# A helical minibinder against bacterial 5'-nucleotidase

The binder covers a surface of bacterial 5'-nucleotidase where two helices run out into loops, beside the two ends of the target chain. Acidic side chains and exposed backbone surround a small hydrophobic patch.

Target sequence: MIICSDVDGVILNYIQGFIDFTRDEDIDYQYNPENYGVITGIENAENLRKRFHAKDYLRQLQYYEGALEVLNRLVEKDEVHLVTAIQPECSEMRAENLTALNYTSLQCVGDAAKERVIIEEVVPDVMIEDRPELIKAFHGAGIPVFYPDWHPYTRGMEAFGTSFSHWNQIPELFQRMEA

Starting binder, 70 residues: NEELIEEYWRRLRARAEELVARAEEKAKRNPRLRALVEELEYYLDNAPEDDPEYRRIMGKLMIQIKVLLR

Folding the sequences together gives this model.
């Protein structure tokens, strides 16, 4: 199979990294898990995100449980393409964070180009995504979508994809597609 | 976005044609693989261009063919 996956919120805990940044900088911040994105509804949010990306947090974000092990198993037989909305300037830091993962490709393409790159270049058999807007878009294109259920903001996506609560469920879900 | 979906369909068809070509020799010796390739060829020749259900069916056939080519 050709597998495409998002990184932030799916493989790497970007949310916790951002929370840690605001704590370390004494920034008054409260994460709202009901909305996609760490900066949704915050004034001067773009400047704050740029400050976060200028630090070293993107080199050492934590993996979600099971992500590294499962993806390294899948890539033995399948293509694993990672496409993320972080800016191309962050590519070195992202690649460093993902050193232990034997992905087929990694593309840091910015938010505006992500959907196009996935559709036109990767052309995946399956997509793993946590952003509700993109879950719906990939489903509408006819791409099978799998999404993590551990984010409150993914509630209500049952009509558009298959949820998983832990990465260890993915091999069986994918095996069902192969049958 | 209709334009992006049309591009996905063109890319999917091109990938399906390549996969049919890759499977040609092994399909002569494997009845299950031959049946899947023939069904995929039928969809390549006859599927409506803008029906997402046909894209999902073709995608599934391609996954099953890839498994048998391993």
């Amino acid at each position: 199979m050709i597998i495409c996956s998002d990184v932030d919120g799916v493989i790497l805990n970007y949310i916790q990294g951002f929370i840690d940044f605001t704590r370390d900088e004494d920034i008054d911040y409260q994460y709202n898990p009901e909305n996609y994105g760490v900066i949704t509804g915050i004034e001067n949010a773009e400047n704050l995100r740029k400050r976060f990306h200028a630090k070293d947090y993107l080199r050492q974000l934590q993996y979600y449980e099971g992500a590294l092990e499962v993806l390294n198993r899948l890539v033995e037989k399948d293509e694993v393409h990672l496409v993320t909305a972080i800016q191309p300037e962050c590519s070195e830091m992202r690649a460093e964070n993902l050193t232990a993962l034997n992905y087929t490709s990694l593309q840091c393409v910015g938010d505006a180009a992500k959907e196009r790159v996935i559709i036109e270049e990767v052309v995946p058999d399956v997509m793993i995504e946590d952003r509700p807007e993109l879950i719906k878009a990939f489903h509408g294109a006819g791409i099978p979508v799998f999404y993590p259920d551990w984010h409150p903001y993914t509630r209500g996506m049952e009509a558009f994809g298959t949820s998983f609560s832990h990465w260890n469920q993915i091999p069986e879900l994918f095996q069902r597609m192969e049958a | 976005n209709e334009e992006l979906i049309e591009e996905y369909w063109r890319r999917l068809r091109a990938r399906a044609e390549e996969l049919v070509a890759r499977a040609e020799e092994k399909a002569k010796r494997n009845p299950r693989l031959r049946a899947l390739v023939e069904e995929l060829e039928y969809y390549l020749d006859n599927a409506p261009e803008d029906d997402p259900e046909y894209r999902r069916i073709m995608g599934k056939l391609m996954i099953q063919i890839k498994v048998l080519l391993r």

The binder's first helix lies along target residues Glu115 to Val123 and reaches Ala141 and Ile143. Its third helix runs from target His139 past Asp125 to the chain termini. None of these binders has been made or tested, and all structures and binding effects are computed. Each variant is built on the incumbent, the best design so far, and compared with it. Changes always refer to binder residues.

## The target's termini and the backbone around Val123

With Arg32Ile/Ile63Tyr, the binder is predicted to hold the target far less avidly. In the incumbent, Arg32 on the second helix only grazes target Ala179, whereas Ile63 on the third sits among target Met1, Asp125, Met177 and Glu178. A tyrosine ring may be too bulky for that space, but the variant has no reliable placement from which to read new contacts.

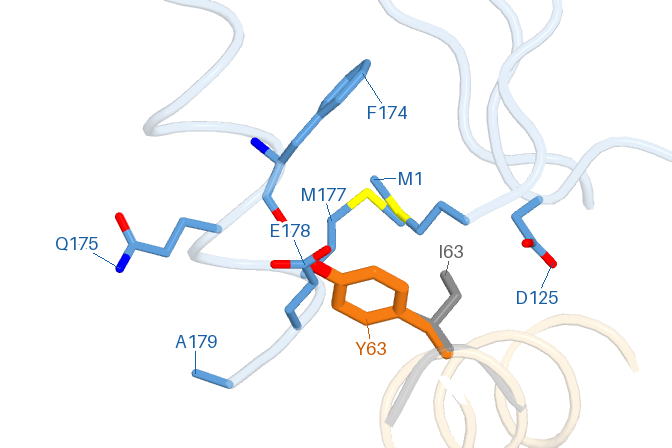
Ile63Tyr overlaid on the incumbent's pose near target Met1, Asp125, Met177 and Glu178, with the old side chain gray, the new one orange and target residues blue. Each close-up shows one of several predicted models, with close polar atoms joined by dashes; the text goes by what most predictions agree on, which may be fewer bonds.

For the binder carrying Arg15Lys/Arg70Gln, modelled association is strongly disfavored relative to the incumbent. Binder Arg15 hydrogen-bonds to the backbone of target Glu121, Val122 and Val123, and the terminal Arg70 forms salt bridges with target Asp78 and Glu178. No dependable complex emerges for the variant. Lysine lacks arginine's broad array of hydrogen-bond donors and glutamine lacks its charge, so either change could be costly.

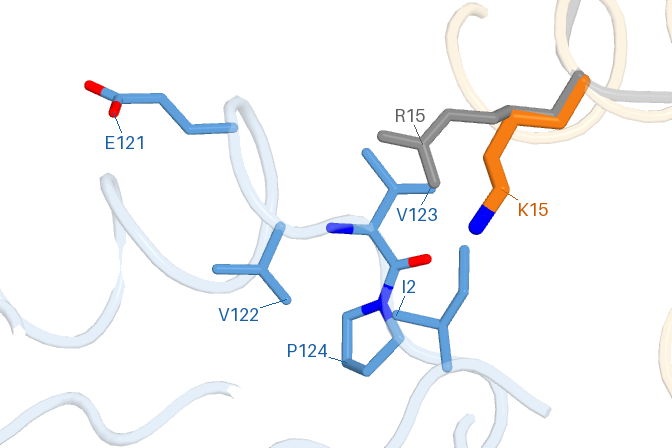
Arg15Lys overlaid on the incumbent's pose beside target Glu121, Val122 and Val123.

## The first helix and its partners on the third

The Leu4Val/Leu12Met variant is expected to be a much weaker binder than the incumbent. Binder Leu4 rests against target Glu115, Arg116 and Glu120, while Leu12 scarcely reaches target Val123. The shorter valine may fall short of the target helix, and it also favors helical structure less than leucine does. With the bound arrangement uncertain, a cost from methionine cannot be excluded.

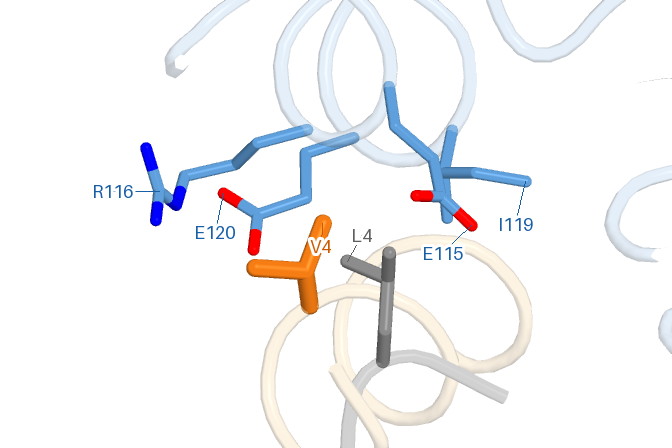
Leu4Val overlaid on the incumbent's pose against target Glu115, Arg116, Ile119 and Glu120.

For Leu4Val/Arg11Asp/Arg55Val/Lys66His, predicted binding is sharply down. Besides shortening Leu4, this removes three basic binder residues: Arg11, which hydrogen-bonds to the backbone of target Glu120; Arg55, which does so at target Gly140 and Ala141; and Lys66, which pairs with target Asp125. The variant finds no convincing position. Losing these charges while placing aspartate near a target glutamate probably suits the acidic surface poorly.

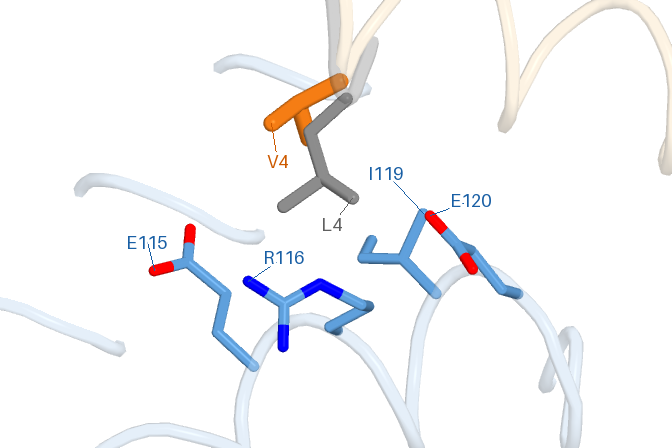
Leu4Val in the incumbent's frame, with target Glu115, Arg116, Ile119 and Glu120.

Modelling places Arg11Phe/Leu12Met/Arg56Ser/Lys66Tyr far below the incumbent. Binder Arg56 normally hydrogen-bonds to the backbone of target His139 and lies against Gly142, a distance serine is unlikely to span. Phenylalanine cannot donate the hydrogen bond of Arg11, nor can tyrosine replace the salt bridge of Lys66. These losses are inferred from chemistry, since the new interface is unresolved.

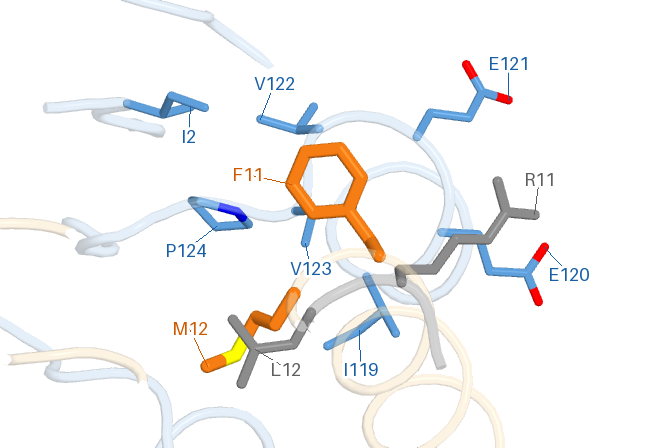
Arg11Phe and Leu12Met overlaid on the incumbent's pose near target Ile119, Glu120 and Val123.

With Glu7Arg/Arg11Val/Arg56Asn/Ile63Gln, the binder is expected to bind far less avidly. Binder Glu7 lies against target Glu120, where arginine might seem welcome. However, the variant also gives up two arginines that bond to target backbone and puts a polar amide near target Met1 and Met177. It cannot be placed with confidence, and any benefit at position 7 is hidden.

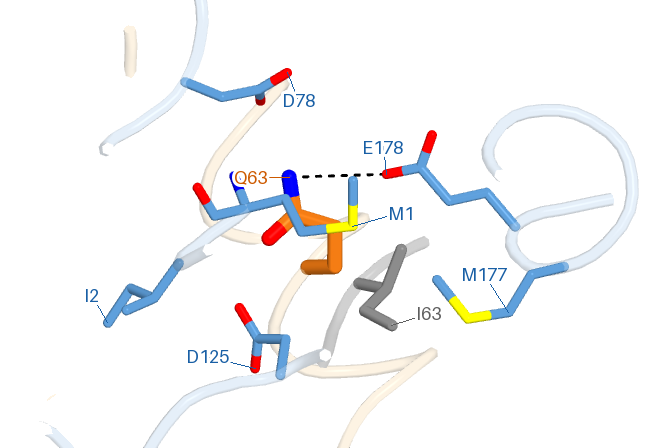
Ile63Gln among target Met1, Asp125, Met177 and Glu178.

## The hydrophobic contacts of both helices

For the binder carrying Tyr8Arg/Leu12Phe/Arg55Lys/Ile63Val, computed association is heavily disfavored. Binder Tyr8 covers the hydrophobic patch of target Ile119, Val123, Ala141 and Ile143, where burying an arginine would probably be expensive. Lysine may also fail to reproduce the backbone bonds of Arg55. No trustworthy structure is available to separate these effects from those of a larger residue 12 and a smaller residue 63.

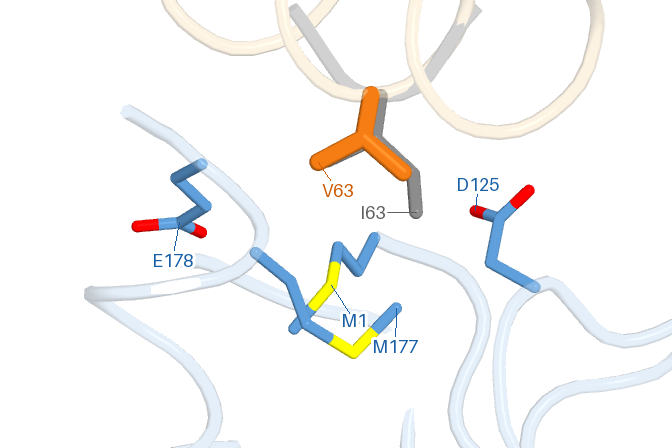
Ile63Val overlaid on the incumbent's pose near target Met1, Asp125, Met177 and Glu178.

The Leu4Gln/Ile63Phe/Lys66Arg/Val67Arg variant is predicted to be a much weaker binder. Binder Lys66 and Val67 meet target Asp125 and Glu178 respectively, so arginines would match the local charge, yet no well-defined complex results. Three enlarged side chains may crowd the end of the third helix, while glutamine makes the contact at position 4 more polar.

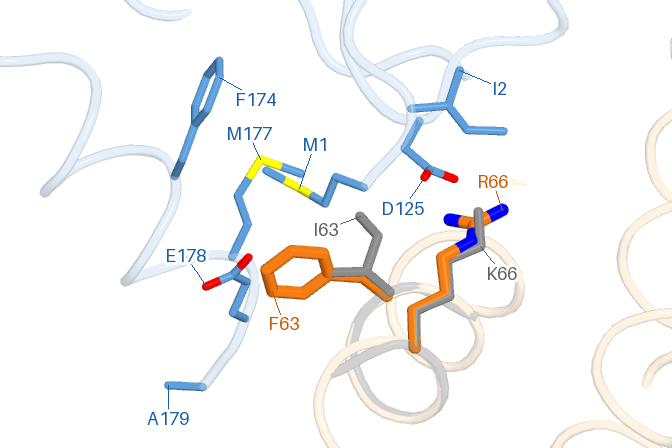
Ile63Phe and Lys66Arg overlaid on the incumbent's pose near target Met1, Asp125, Met177 and Glu178.

For Leu4Ile/Ile63Val, computed binding is steeply down. Both changes preserve hydrophobic character, moving a branch point beside target Glu115 and Arg116 and trimming a carbon near the target's termini. Even so, the binder's placement becomes uncertain. Position 4 may disfavor branching close to the backbone, consistent with the valine variants, but the contacts do not explain so large a loss.

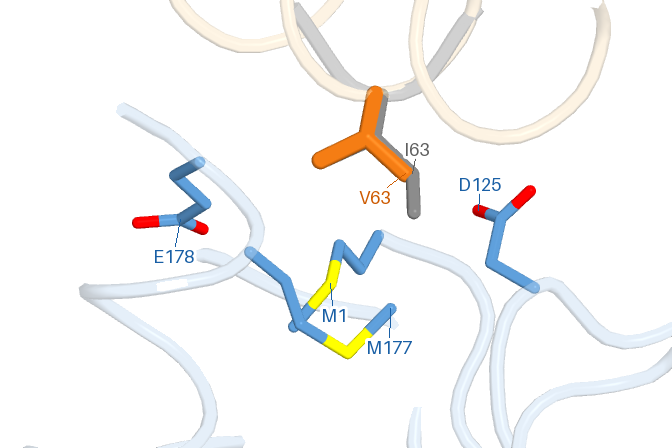
Ile63Val in the incumbent's frame, with target Met1, Asp125, Met177 and Glu178.

## The flanks at target Glu120 and Met177, and the patch between

Modelling places Glu7Ala/Ala14Glu/Tyr54Glu/Lys60Met above the incumbent. Binder Ala7 keeps the contact with target Glu120, plausibly without the repulsion between two carboxylates. Met60 settles against target Met177, which lysine only brushed, and the two flexible nonpolar chains probably suit each other. Positions 14 and 54 make no persistent target contact before or after, and binder Ile5 loses its contact with target Ala141. No single change can be credited, and all four are carried forward in the new incumbent.

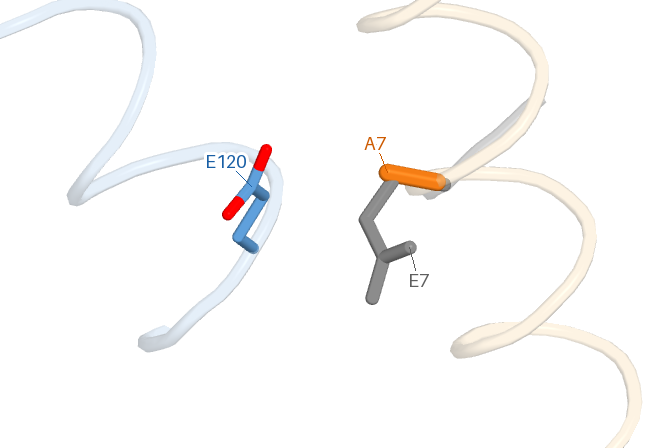
Glu7Ala beside target Glu120.

With Leu4Tyr/Arg55Leu/Gln64Asp/Val67His, the binder is predicted to bind far less avidly than this new incumbent. Leucine cannot make the side-chain hydrogen bonds of Arg55. Binder Gln64 bonds to the backbone of target Ala179, and aspartate would replace that donor with a negative charge near target Glu178. The rings at positions 4 and 67 may also fit poorly, though the modelled complex is too uncertain to show it.

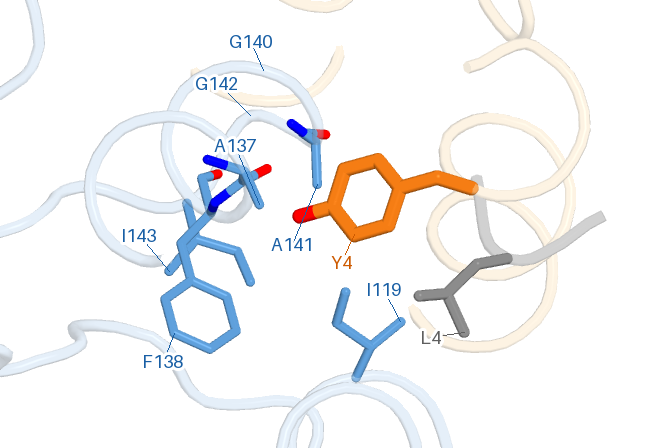
Leu4Tyr overlaid on the incumbent's pose near target Ile119, Ala137, Ala141 and Ile143.

For the binder carrying Tyr8Thr/Arg55Met, predicted association is strongly disfavored. Both original residues converge on target Ala141, with Tyr8 covering the hydrophobic patch and Arg55 bonding to the backbone. Threonine is small and polar, and methionine has length but no side-chain donor. Weakening both contacts together could explain why no clear binding mode is found.

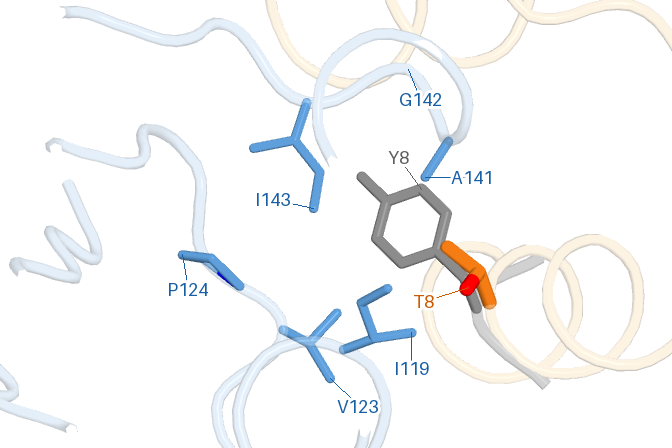
Tyr8Thr overlaid on the incumbent's pose over target Ile119, Val123, Ala141 and Ile143.

## Around target Val123 and Glu178

The Arg11Lys/Val67Ala variant is predicted to be a stronger binder than the incumbent. Binder Lys11 still lies against target Val123 but gives up arginine's contacts with Glu120, including the backbone hydrogen bond. Ala67 stays against target Glu178, which binder Gln64 now also touches, while Ile63 loses target Met1. The contacts do not readily explain the gain, although alanine's small size and preference for helices may help the third helix seat. Both changes join the incumbent.

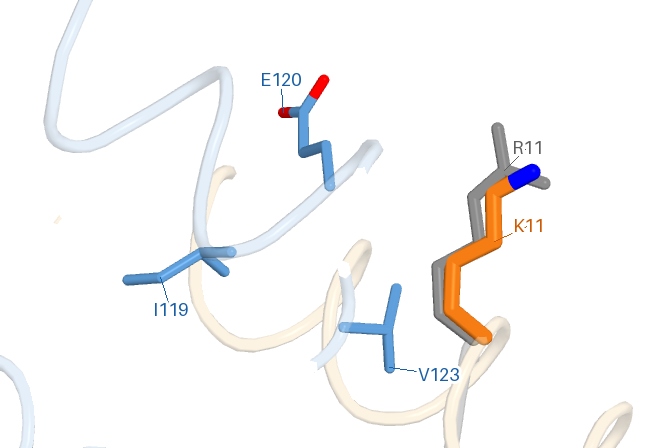
Arg11Lys beside target Ile119, Glu120 and Val123.

For Leu4Met/Tyr8Thr/Arg56Lys/Ile63Tyr, expected binding is far down. The variant removes the ring from the hydrophobic patch and adds one where binder Ile63 fits against target Asp125, Met177 and Glu178. It also alters Leu4 and risks the bond from Arg56 to target His139. Like the earlier variants containing Tyr8Thr or Ile63Tyr, it has no reliable bound geometry, but neither change is ever tried alone.

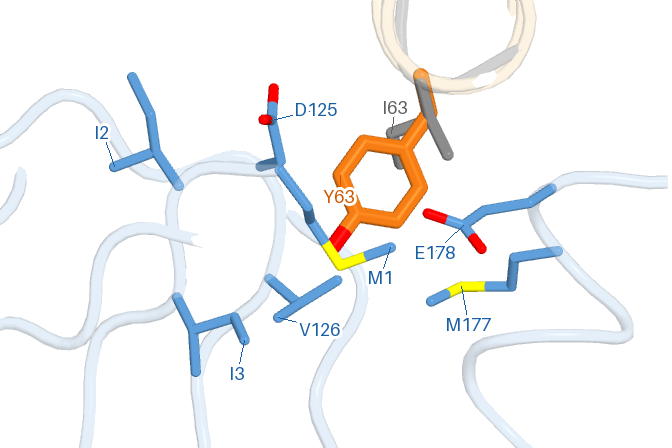
Ile63Tyr overlaid on the incumbent's pose near target Met1, Asp125, Val126, Met177 and Glu178.

Modelling places Ile5Val/Tyr8Val/Leu12Lys/Ile63Val below the incumbent. Binder Val8 keeps target Ile119, Ala141 and Ile143 but misses Val123. Val5 only skims target Gly140 and Ala141, where isoleucine rested on the latter, and Lys12 makes no lasting contact. Binder Leu4 leaves target Glu115, Arg116 and Glu120 for Ala137 and Ala141, while Lys11 picks up Glu120. Val63 retains isoleucine's partners and adds target Met1, so the loss more plausibly comes from thinner, rearranged packing along the first helix.

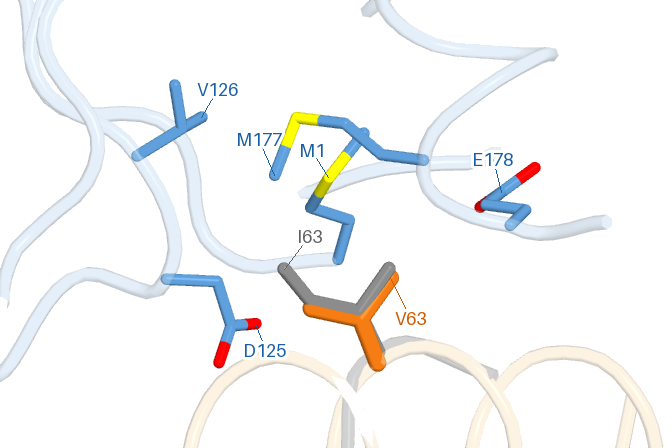
Ile63Val among target Met1, Asp125, Val126, Met177 and Glu178.

## The whole interface

The best design carries Glu7Ala/Arg11Lys/Ala14Glu/Tyr54Glu/Lys60Met/Val67Ala. It is predicted to bind far better than the starting binder, and its interface is modelled with confidence.

Final sequence: NEELIEAYWRKLRERAEELVARAEEKAKRNPRLRALVEELEYYLDNAPEDDPEERRIMGMLMIQIKALLR

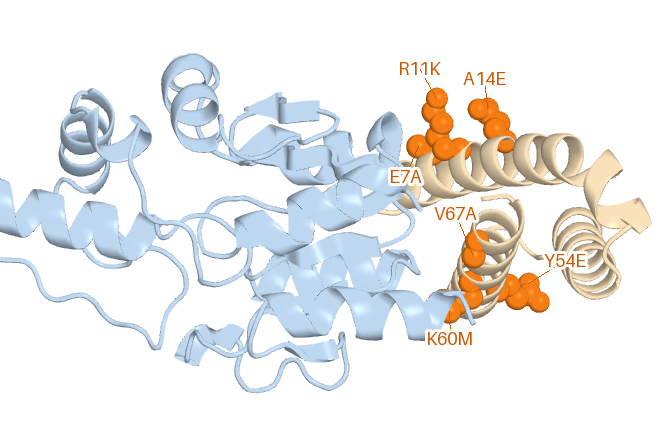
The final complex, with the target pale blue, the binder pale orange and the side chains that differ from the start as orange spheres.

The predictions favor a binder with well-fitted hydrophobic contacts on both helices. Binder Leu4 lies along the target helix bearing Ile119, Ile5 again meets target Ala141, and Tyr8 spans the patch out to target Val123. Binder Met60 and Ile63 both rest on target Met177. Around these, the favored side chains are long and basic: binder Arg15, Arg55 and Arg56 hydrogen-bond to exposed backbone, Lys66 pairs with target Asp125, and Arg70 with target Asp78 and Glu178. Alanine suffices at positions 7 and 67, as does lysine at 11.

The predictions disfavor combinations that shrink or charge position 8, replace Leu4, put a ring or polar group at 63, or disturb the basic residues at 15, 55, 56, 66 and 70. Because every variant combines changes, these preferences at individual positions remain inferences.